The target is a Gammaproteobacteria protein of the haloacid dehalogenase superfamily (subfamily IA, variant 3, with third motif DD or ED).

Target sequence: MRIDAVIFDHDGTLVDSEGIHFSIWQELLAQQGINFHREEYLNHHCGVPSKRNAELIVERHKLNTSSQQLLTNKQQKLDAWLHDHTFPLLPLAREALQECRKAQLKIGLATGAGRNEALRTVEGHNLAQYFDTLVTKDDVKNSKPAPETYLLAARHLAVEPEHCIAIEDSSTGVASAKAAGMQCITVKYELAKNQDLSSADYHCNDLLQAVDKALTLVNQGSENL

Starting minibinder: MKLTRAEVRARYVARSREAYRIKNEAIRNAPDPDDPRIQFAIDEAYMADNDRAYEQREEELRQ

A model of the two together, with the target as the first chain:
């Protein structure tokens, strides 16, 4: 099977963003008198969309605010933080993209994050030259775990989903990539350690390992030249 | 004292990995792990370390 494209997830894959999300939830809950512990976040909320997290947090902590209001407050704090900051890159993110480009693979981004978050990363880290397409939640009707972000990325790349490799860090993202018909390689940075990644095809410890694995699969596919 | 492009890359990779290790160690050793100001401060230091590593890469490439 020929491999022609690699499609990256954003949060927890390219950028170390989950710590910032956790800190914002922690701050909001502290305003309600709740100590929001890291273990709760890692076990129940990491990799989960903010809307669903707001619902779970309101229910679990019996908050008097609605989940809608909590989500609005969270988005406002995130937007304010992004006004002055860019999510830091995870180790080897730049090198992984460089290796894909060197191998002449098409490169996509498929994220459950919004366009502002994705653009802050791509522009703020001077990564625009690496991406042939960026697909965000604002480009699709159904976000992860639905396959739509990955399918749209493959369409933009003019590559069949079976010829794409997705790189992910979360169970939700693995489900999305597999539903799109893609091979999926996971990366397991610190905040992904509690994720159930067992449905993925391959498991790696960092982005460069993941790309090295993807390049091995490209070479197996090119033997039919 | 001239670095190859491969040596510049290896040095940048090592600095990026070290910044991440330092961040995670700081989280584990935080005196009040439930204070969001501590997590924000750790992330600010990590971003500064990442920026410094990238700037050092750019400087080494110019040589």
């Amino acid at each position: 099977m020929r491999i022609d494209a690699v499609i990256f997830d954003h949060d927890g894959t390219l950028v170390d963003s989950e710590g910032i999300h956790f800190s914002i939830w922690q701050e909001l809950l502290a305003q309600q008198g709740i100590n929001f512990h890291r273990e709760e976040y890692l076990n129940h909320h990491c990799g989960v969309p903010s809307k669903r997290n707001a619902e779970l947090i309101v229910e679990r902590h019996k908050l008097n605010t609605s989940s809608q209001q909590l989500l609005t407050n969270k988005q406002q704090k995130l937007d304010a933080w992004l006004h002055d900051h860019t999510f830091p890159l995870l180790p080897l993110a730049r090198e992984a993209l460089q290796e894909c480009r060197k191998a002449q693979l098409k490169i996509g981004l498929a994220t459950g994050a919004g366009r502002n978050e994705a653009l802050r990363t791509v522009e703020g880290h001077n990564l625009a030259q690496y991406f042939d397409t960026l697909v965000t939640k604002d480009d699709v009707k159904n976000s992860k775990p639905a396959p739509e972000t990955y399918l749209l990325a493959a369409r933009h790349l003019a590559v069949e989903p079976e010829h794409c490799i997705a790189i992910e860090d979360s169970s939700t993202g693995v489900a999305s990539a597999k539903a799109a018909g893609m091979q999926c390689i996971t990366v397991k940075y610190e905040l992904a350690k509690n994720q159930d990644l067992s449905s993925a095809d391959y498991h790696c410890n960092d982005l460069l390992q993941a790309v090295d694995k993807a390049l091995t699969l490209v070479n197996q596919g090119s033997e039919n030249l | 004292m001239k670095l190859t492009r491969a040596e510049v890359r290896a040095r940048y990779v090592a600095r990026s990995r070290e910044a991440y290790r330092i961040k995670n160690e700081a989280i584990r050793n935080a005196p009040d792990p439930d204070d969001p100001r501590i997590q924000f401060a750790i992330d600010e230091a990590y971003m500064a370390d990442n920026d410094r590593a990238y700037e050092q890469r750019e400087e080494e490439l110019r040589q």

All structures and outcomes here are computed predictions of the binding interface, not measurements.

Problem: The binder's Tyr46 rests against target Asp16 and Pro88 and hydrogen-bonds to the Leu89 backbone. Is the Y46Q candidate a better binder than the starting design, our baseline?

Solution: No, it is predicted to be poorer, and the baseline stays. The candidate cannot be placed reliably on the target. Glutamine can form hydrogen bonds, but probably lacks the ring's reach and packing surface.

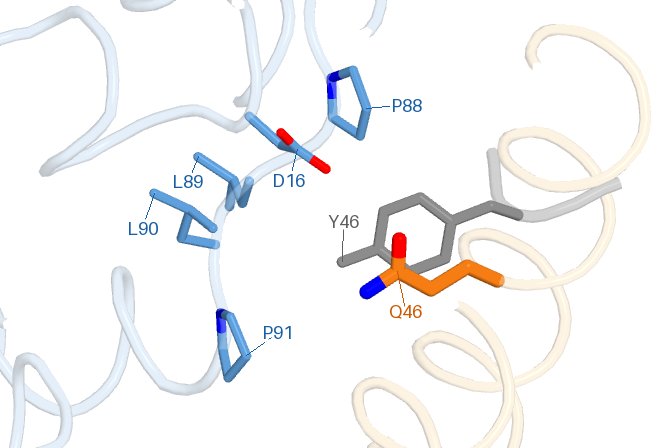
Y46Q near target Asp16, Pro88 and Leu89, with the old side chain gray, the new one orange and target residues blue. Throughout, dashed lines are the polar contacts of just the one model drawn; the text goes by what most predictions agree on, which may be fewer bonds.

Problem: The binder's Lys23 forms a salt bridge with target Asp16. Is binding lower or higher after K23D?

Solution: Lower, by prediction. Asp23 puts a negative charge beside target Asp16. Nearby contacts also shift, but trading attraction for repulsion is the likely cause.

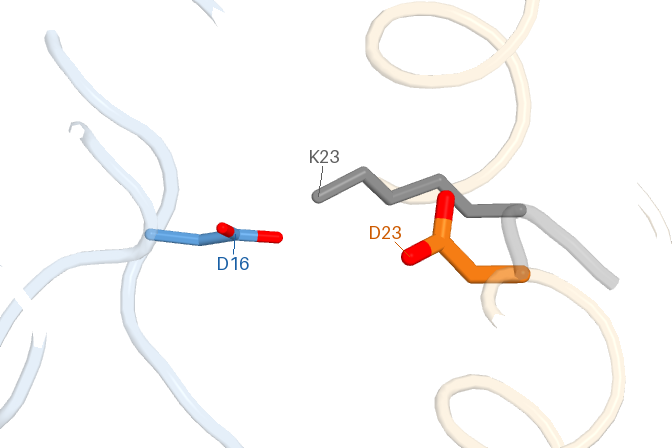
K23D beside target Asp16.

Problem: Tyr20, on the binder's first helix, lies against target Leu90, Pro91 and Tyr189 and hydrogen-bonds to the Glu190 backbone. Would Y20A tighten or loosen the grip?

Solution: It is expected to loosen it greatly. No trustworthy bound arrangement emerges. Alanine's methyl group presumably leaves this largely nonpolar patch uncovered, and it cannot supply the hydrogen bond.

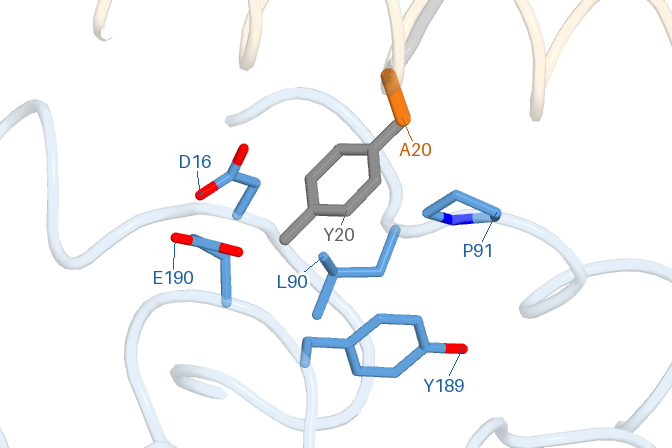
Y20A laid onto the baseline's pose, near target Leu90, Pro91, Tyr189 and Glu190.

Problem: How would binding shift if the binder took on Y46R, replacing the second-helix tyrosine that meets target Asp16, Pro88 and Leu89?

Solution: It is predicted to weaken sharply, and the binder's placement is uncertain. Although target Asp16 offers an opposite charge, arginine, like glutamine, seems a poor substitute for an aromatic ring against proline.

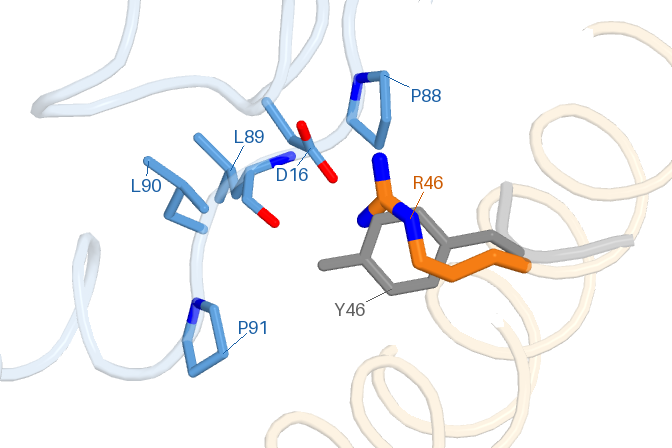
Y46R laid onto the baseline's pose, near target Asp16, Pro88 and Leu89.

Problem: Phe40, on the binder's second helix, presses against target Ser23 and Ile24. Claim: the F40D candidate binds better than the baseline. Agree or disagree?

Solution: Disagree; its computed binding is worse. There is no dependable model of the new contacts, but a short, charged side chain probably sacrifices packing and is costly to shield from water.

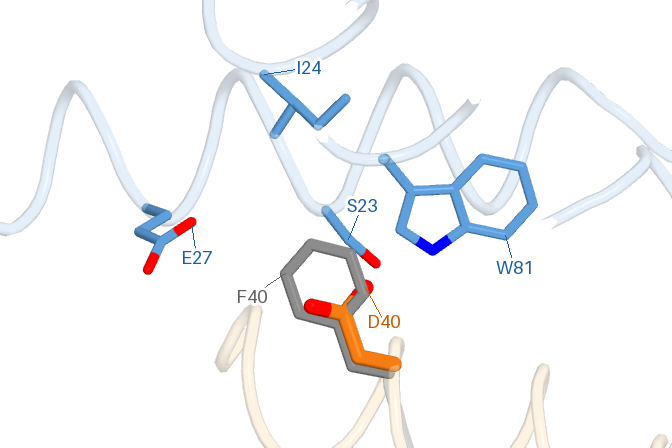
F40D laid onto the baseline's pose, near target Ser23, Ile24, Glu27 and Trp81.

Problem: Y20Q puts glutamine where the binder's tyrosine contacts target Leu90, Pro91, Tyr189 and the Glu190 backbone. How well does this candidate bind?

Solution: Far less well than before, the prediction says, and how it docks is unresolved. With alanine and glutamine both faring badly, this site appears to need a large ring.

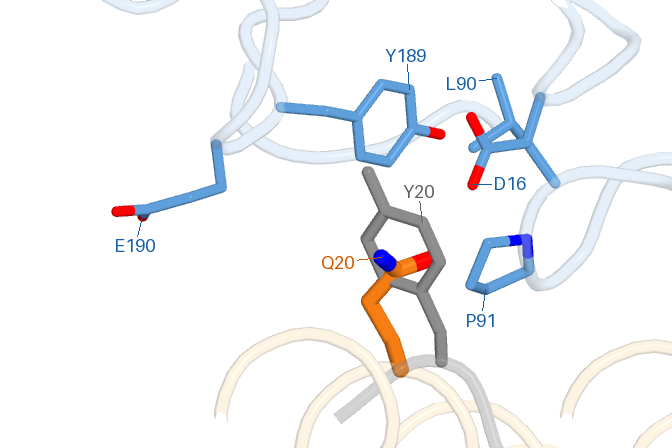
Y20Q near target Leu90, Pro91, Tyr189 and Glu190.

Problem: Glu44, on the binder's second helix, only grazes target His85. Could you check whether E44K makes a better binder than the baseline?

Solution: It makes a poorer one in the model. Lys44 finds no lasting partner, while binder Pro36 gains contact with target Ser23 and binder Phe40 loses target Ile24. The charge reversal may act indirectly.

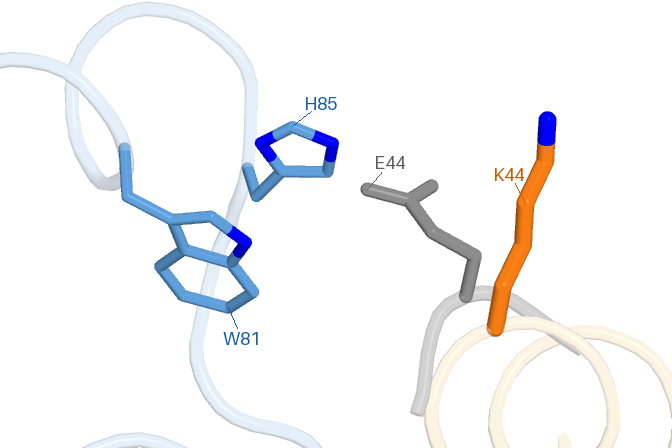
E44K near target Trp81 and His85.

Problem: Is binding lower or higher after E44L, which puts a nonpolar side chain at that same glancing contact with target His85?

Solution: Predicted binding is lower. Leu44 still only brushes the histidine, while binder Tyr46 loses target Asp16 and binder Met47 loses target Trp81. Both replacements suggest that glutamate helps seat this helix, though its own contacts do not explain how.

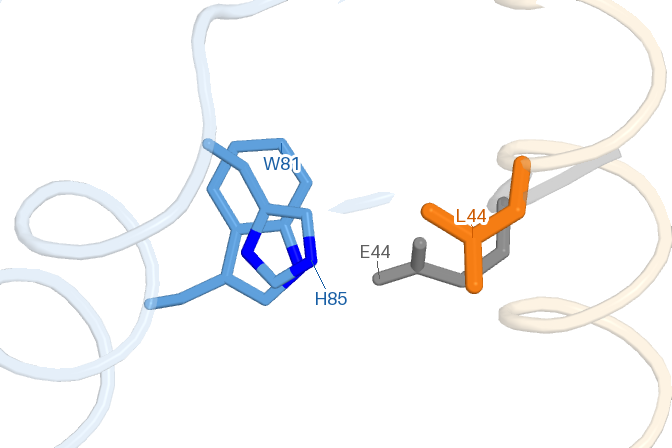
E44L near target Trp81 and His85.

Problem: Gln39, on the binder's second helix, touches target Ser23 and hydrogen-bonds to target Arg38. Would Q39K tighten or loosen the grip?

Solution: Loosen it, according to the prediction, which leaves the binding geometry in doubt. Lysine cannot accept a hydrogen bond from arginine as glutamine can, and the two positive charges probably repel.

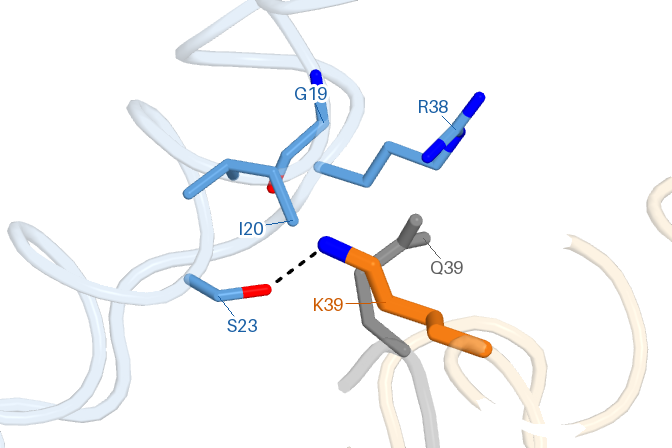
Q39K near target Gly19, Ile20, Ser23 and Arg38.

Problem: Val13, on the binder's first helix, sits against target Leu92 and Glu95. How would binding shift with V13T?

Solution: It is predicted to strengthen, and this candidate becomes the baseline. Thr13 keeps the contact with target Leu92 and hydrogen-bonds to Glu95. Threonine is shaped much like valine but carries a hydroxyl, which likely suits a site that is part greasy, part charged.

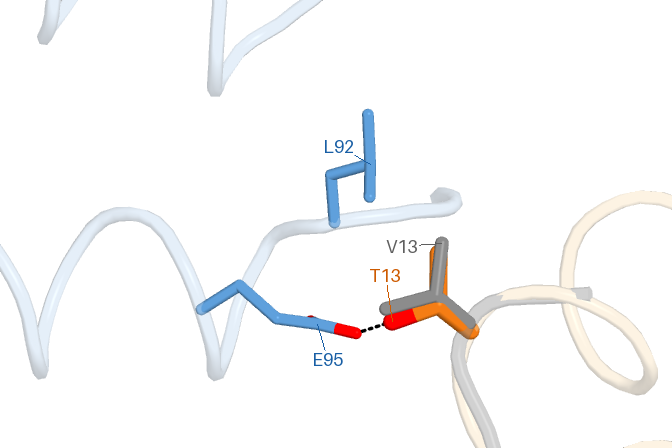
V13T beside target Leu92 and Glu95.

Problem: Met47, on the binder's second helix, leans on target Trp81, His85 and Pro88. Claim: adding M47T improves on the baseline. Agree or disagree?

Solution: Agree, modelled binding is better, and the baseline is now V13T+M47T. Thr47 merely skims target Pro88. Elsewhere, binder Arg28 gains a salt bridge with target Glu190, and binder Tyr12 and Pro36 reach target Leu92 and Ser23, respectively. Some contacts disappear, including binder Thr13's hydrogen bond. The smaller side chain may let the helices settle differently, since the local contacts do not explain the gain.

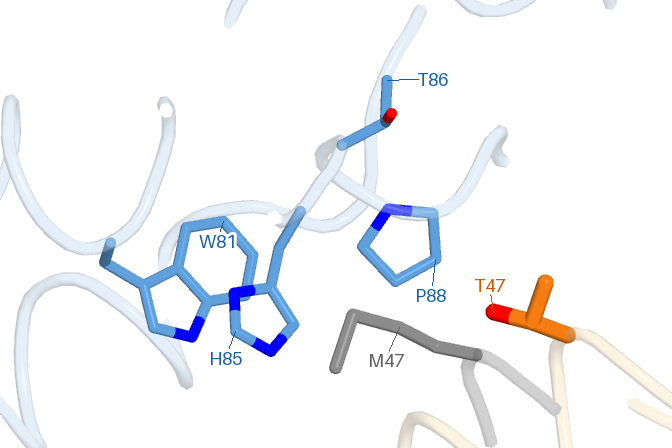
M47T near target Trp81, His85 and Pro88.

Problem: In this baseline, Arg9 on the binder's first helix forms a salt bridge with target Glu95. After R9D, how well does it bind?

Solution: Much less well, by prediction, so the mutation is dropped. Asp9 has no stable contact, and the bridge from binder Arg28 to target Glu190 is among the other losses. A short, negative side chain probably suits this acidic stretch of the target poorly.

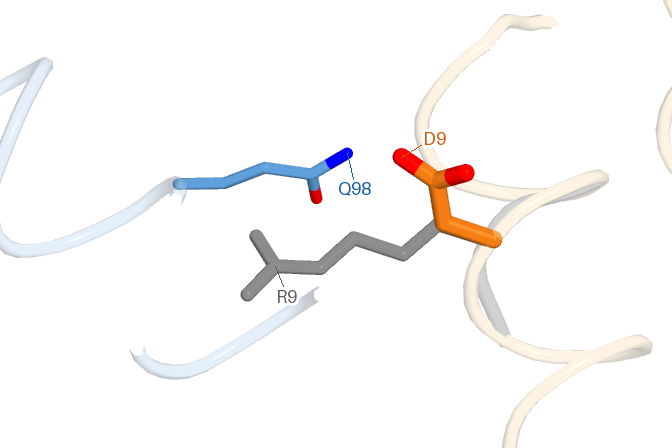
R9D near target Gln98, with the old binder laid onto the new pose.

Problem: Tyr54, on the binder's second helix, lies along target Arg94. Is the Y54F version a better binder than the baseline?

Solution: Yes, it is predicted to be better, and Y54F joins the baseline. Phe54 contacts both Arg94 and Gln98 of the target, perhaps because the ring sits more snugly without its hydroxyl. The gain comes even though binder Arg9 loses its bridge to target Glu95, binder Tyr20 loses its hydrogen bond, and binder Arg5 nears the like-charged target Lys102.

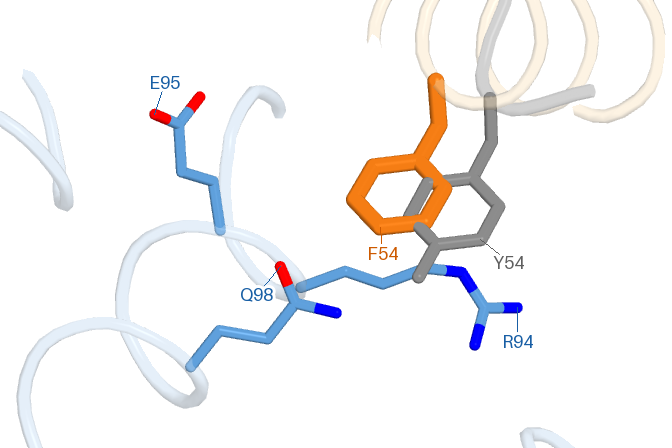
Y54F near target Arg94, Glu95 and Gln98.

Problem: Arg17, on the binder's first helix, makes a salt bridge with target Asp206. Is binding lower or higher after R17D?

Solution: Computed binding is far lower, and the baseline stands. Asp17 sits close to target Asp206, so repulsion likely replaces the favorable charge pair.

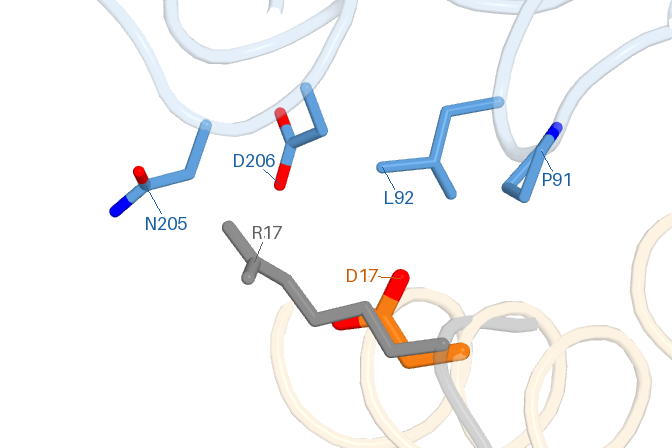
R17D near target Pro91, Leu92, Asn205 and Asp206.

Problem: Pro33, in the loop between the binder's helices, touches target Asn35 and His37. Would P33S tighten or loosen the grip?

Solution: Neither; predicted binding is about the same, so proline stays. The Ser33 backbone hydrogen-bonds to target Gln26, and binder Asp34 gains packing, while binder Pro36 and Phe40 lose target Ser23. These changes plausibly cancel.

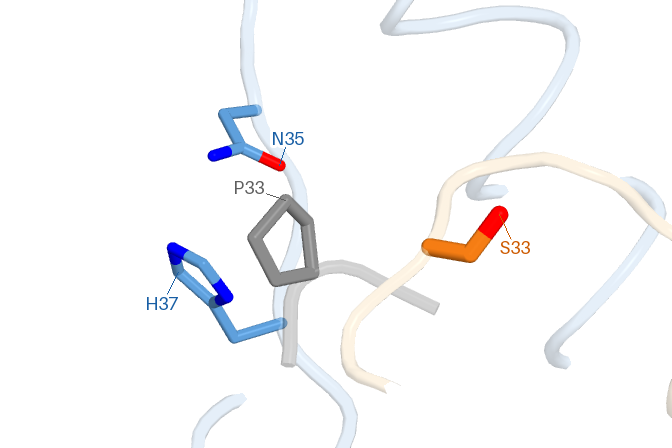
P33S beside target Asn35 and His37.

The best design overall is V13T+M47T+Y54F, which is predicted to bind far better than the start, with a confidently modelled interface.

Final sequence: MKLTRAEVRARYTARSREAYRIKNEAIRNAPDPDDPRIQFAIDEAYTADNDRAFEQREEELRQ

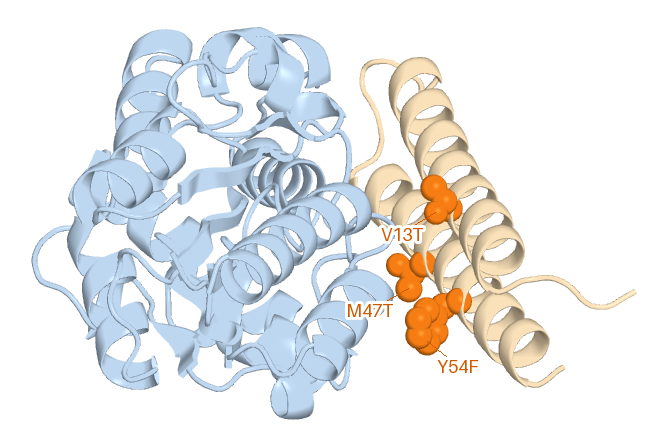
The final complex, with the target pale blue, the binder pale orange and the mutated side chains as orange spheres.

The predictions favor a binder anchored by aromatic rings: Tyr20 on target Leu90, Pro91 and Tyr189; Tyr46 on target Pro88 and the Leu89 backbone; and Phe40, which ends up on target Ile20, Ser23 and Trp81. They also favor positive side chains along the first helix. In the final model, binder Arg9, Arg17 and Lys23 pair with target Asp212, Asp206 and Asp16, respectively.

Around these, the preferred binder has threonine at 13 and 47, phenylalanine at 54, glutamine at 39 to hydrogen-bond with target Arg38, and, for less clear reasons, glutamate at 44. Loop position 33 accepts proline or serine. The predictions argue against replacing the anchoring rings with small or polar side chains, turning the first helix's paired positive charges into aspartates, or setting a lysine opposite target Arg38.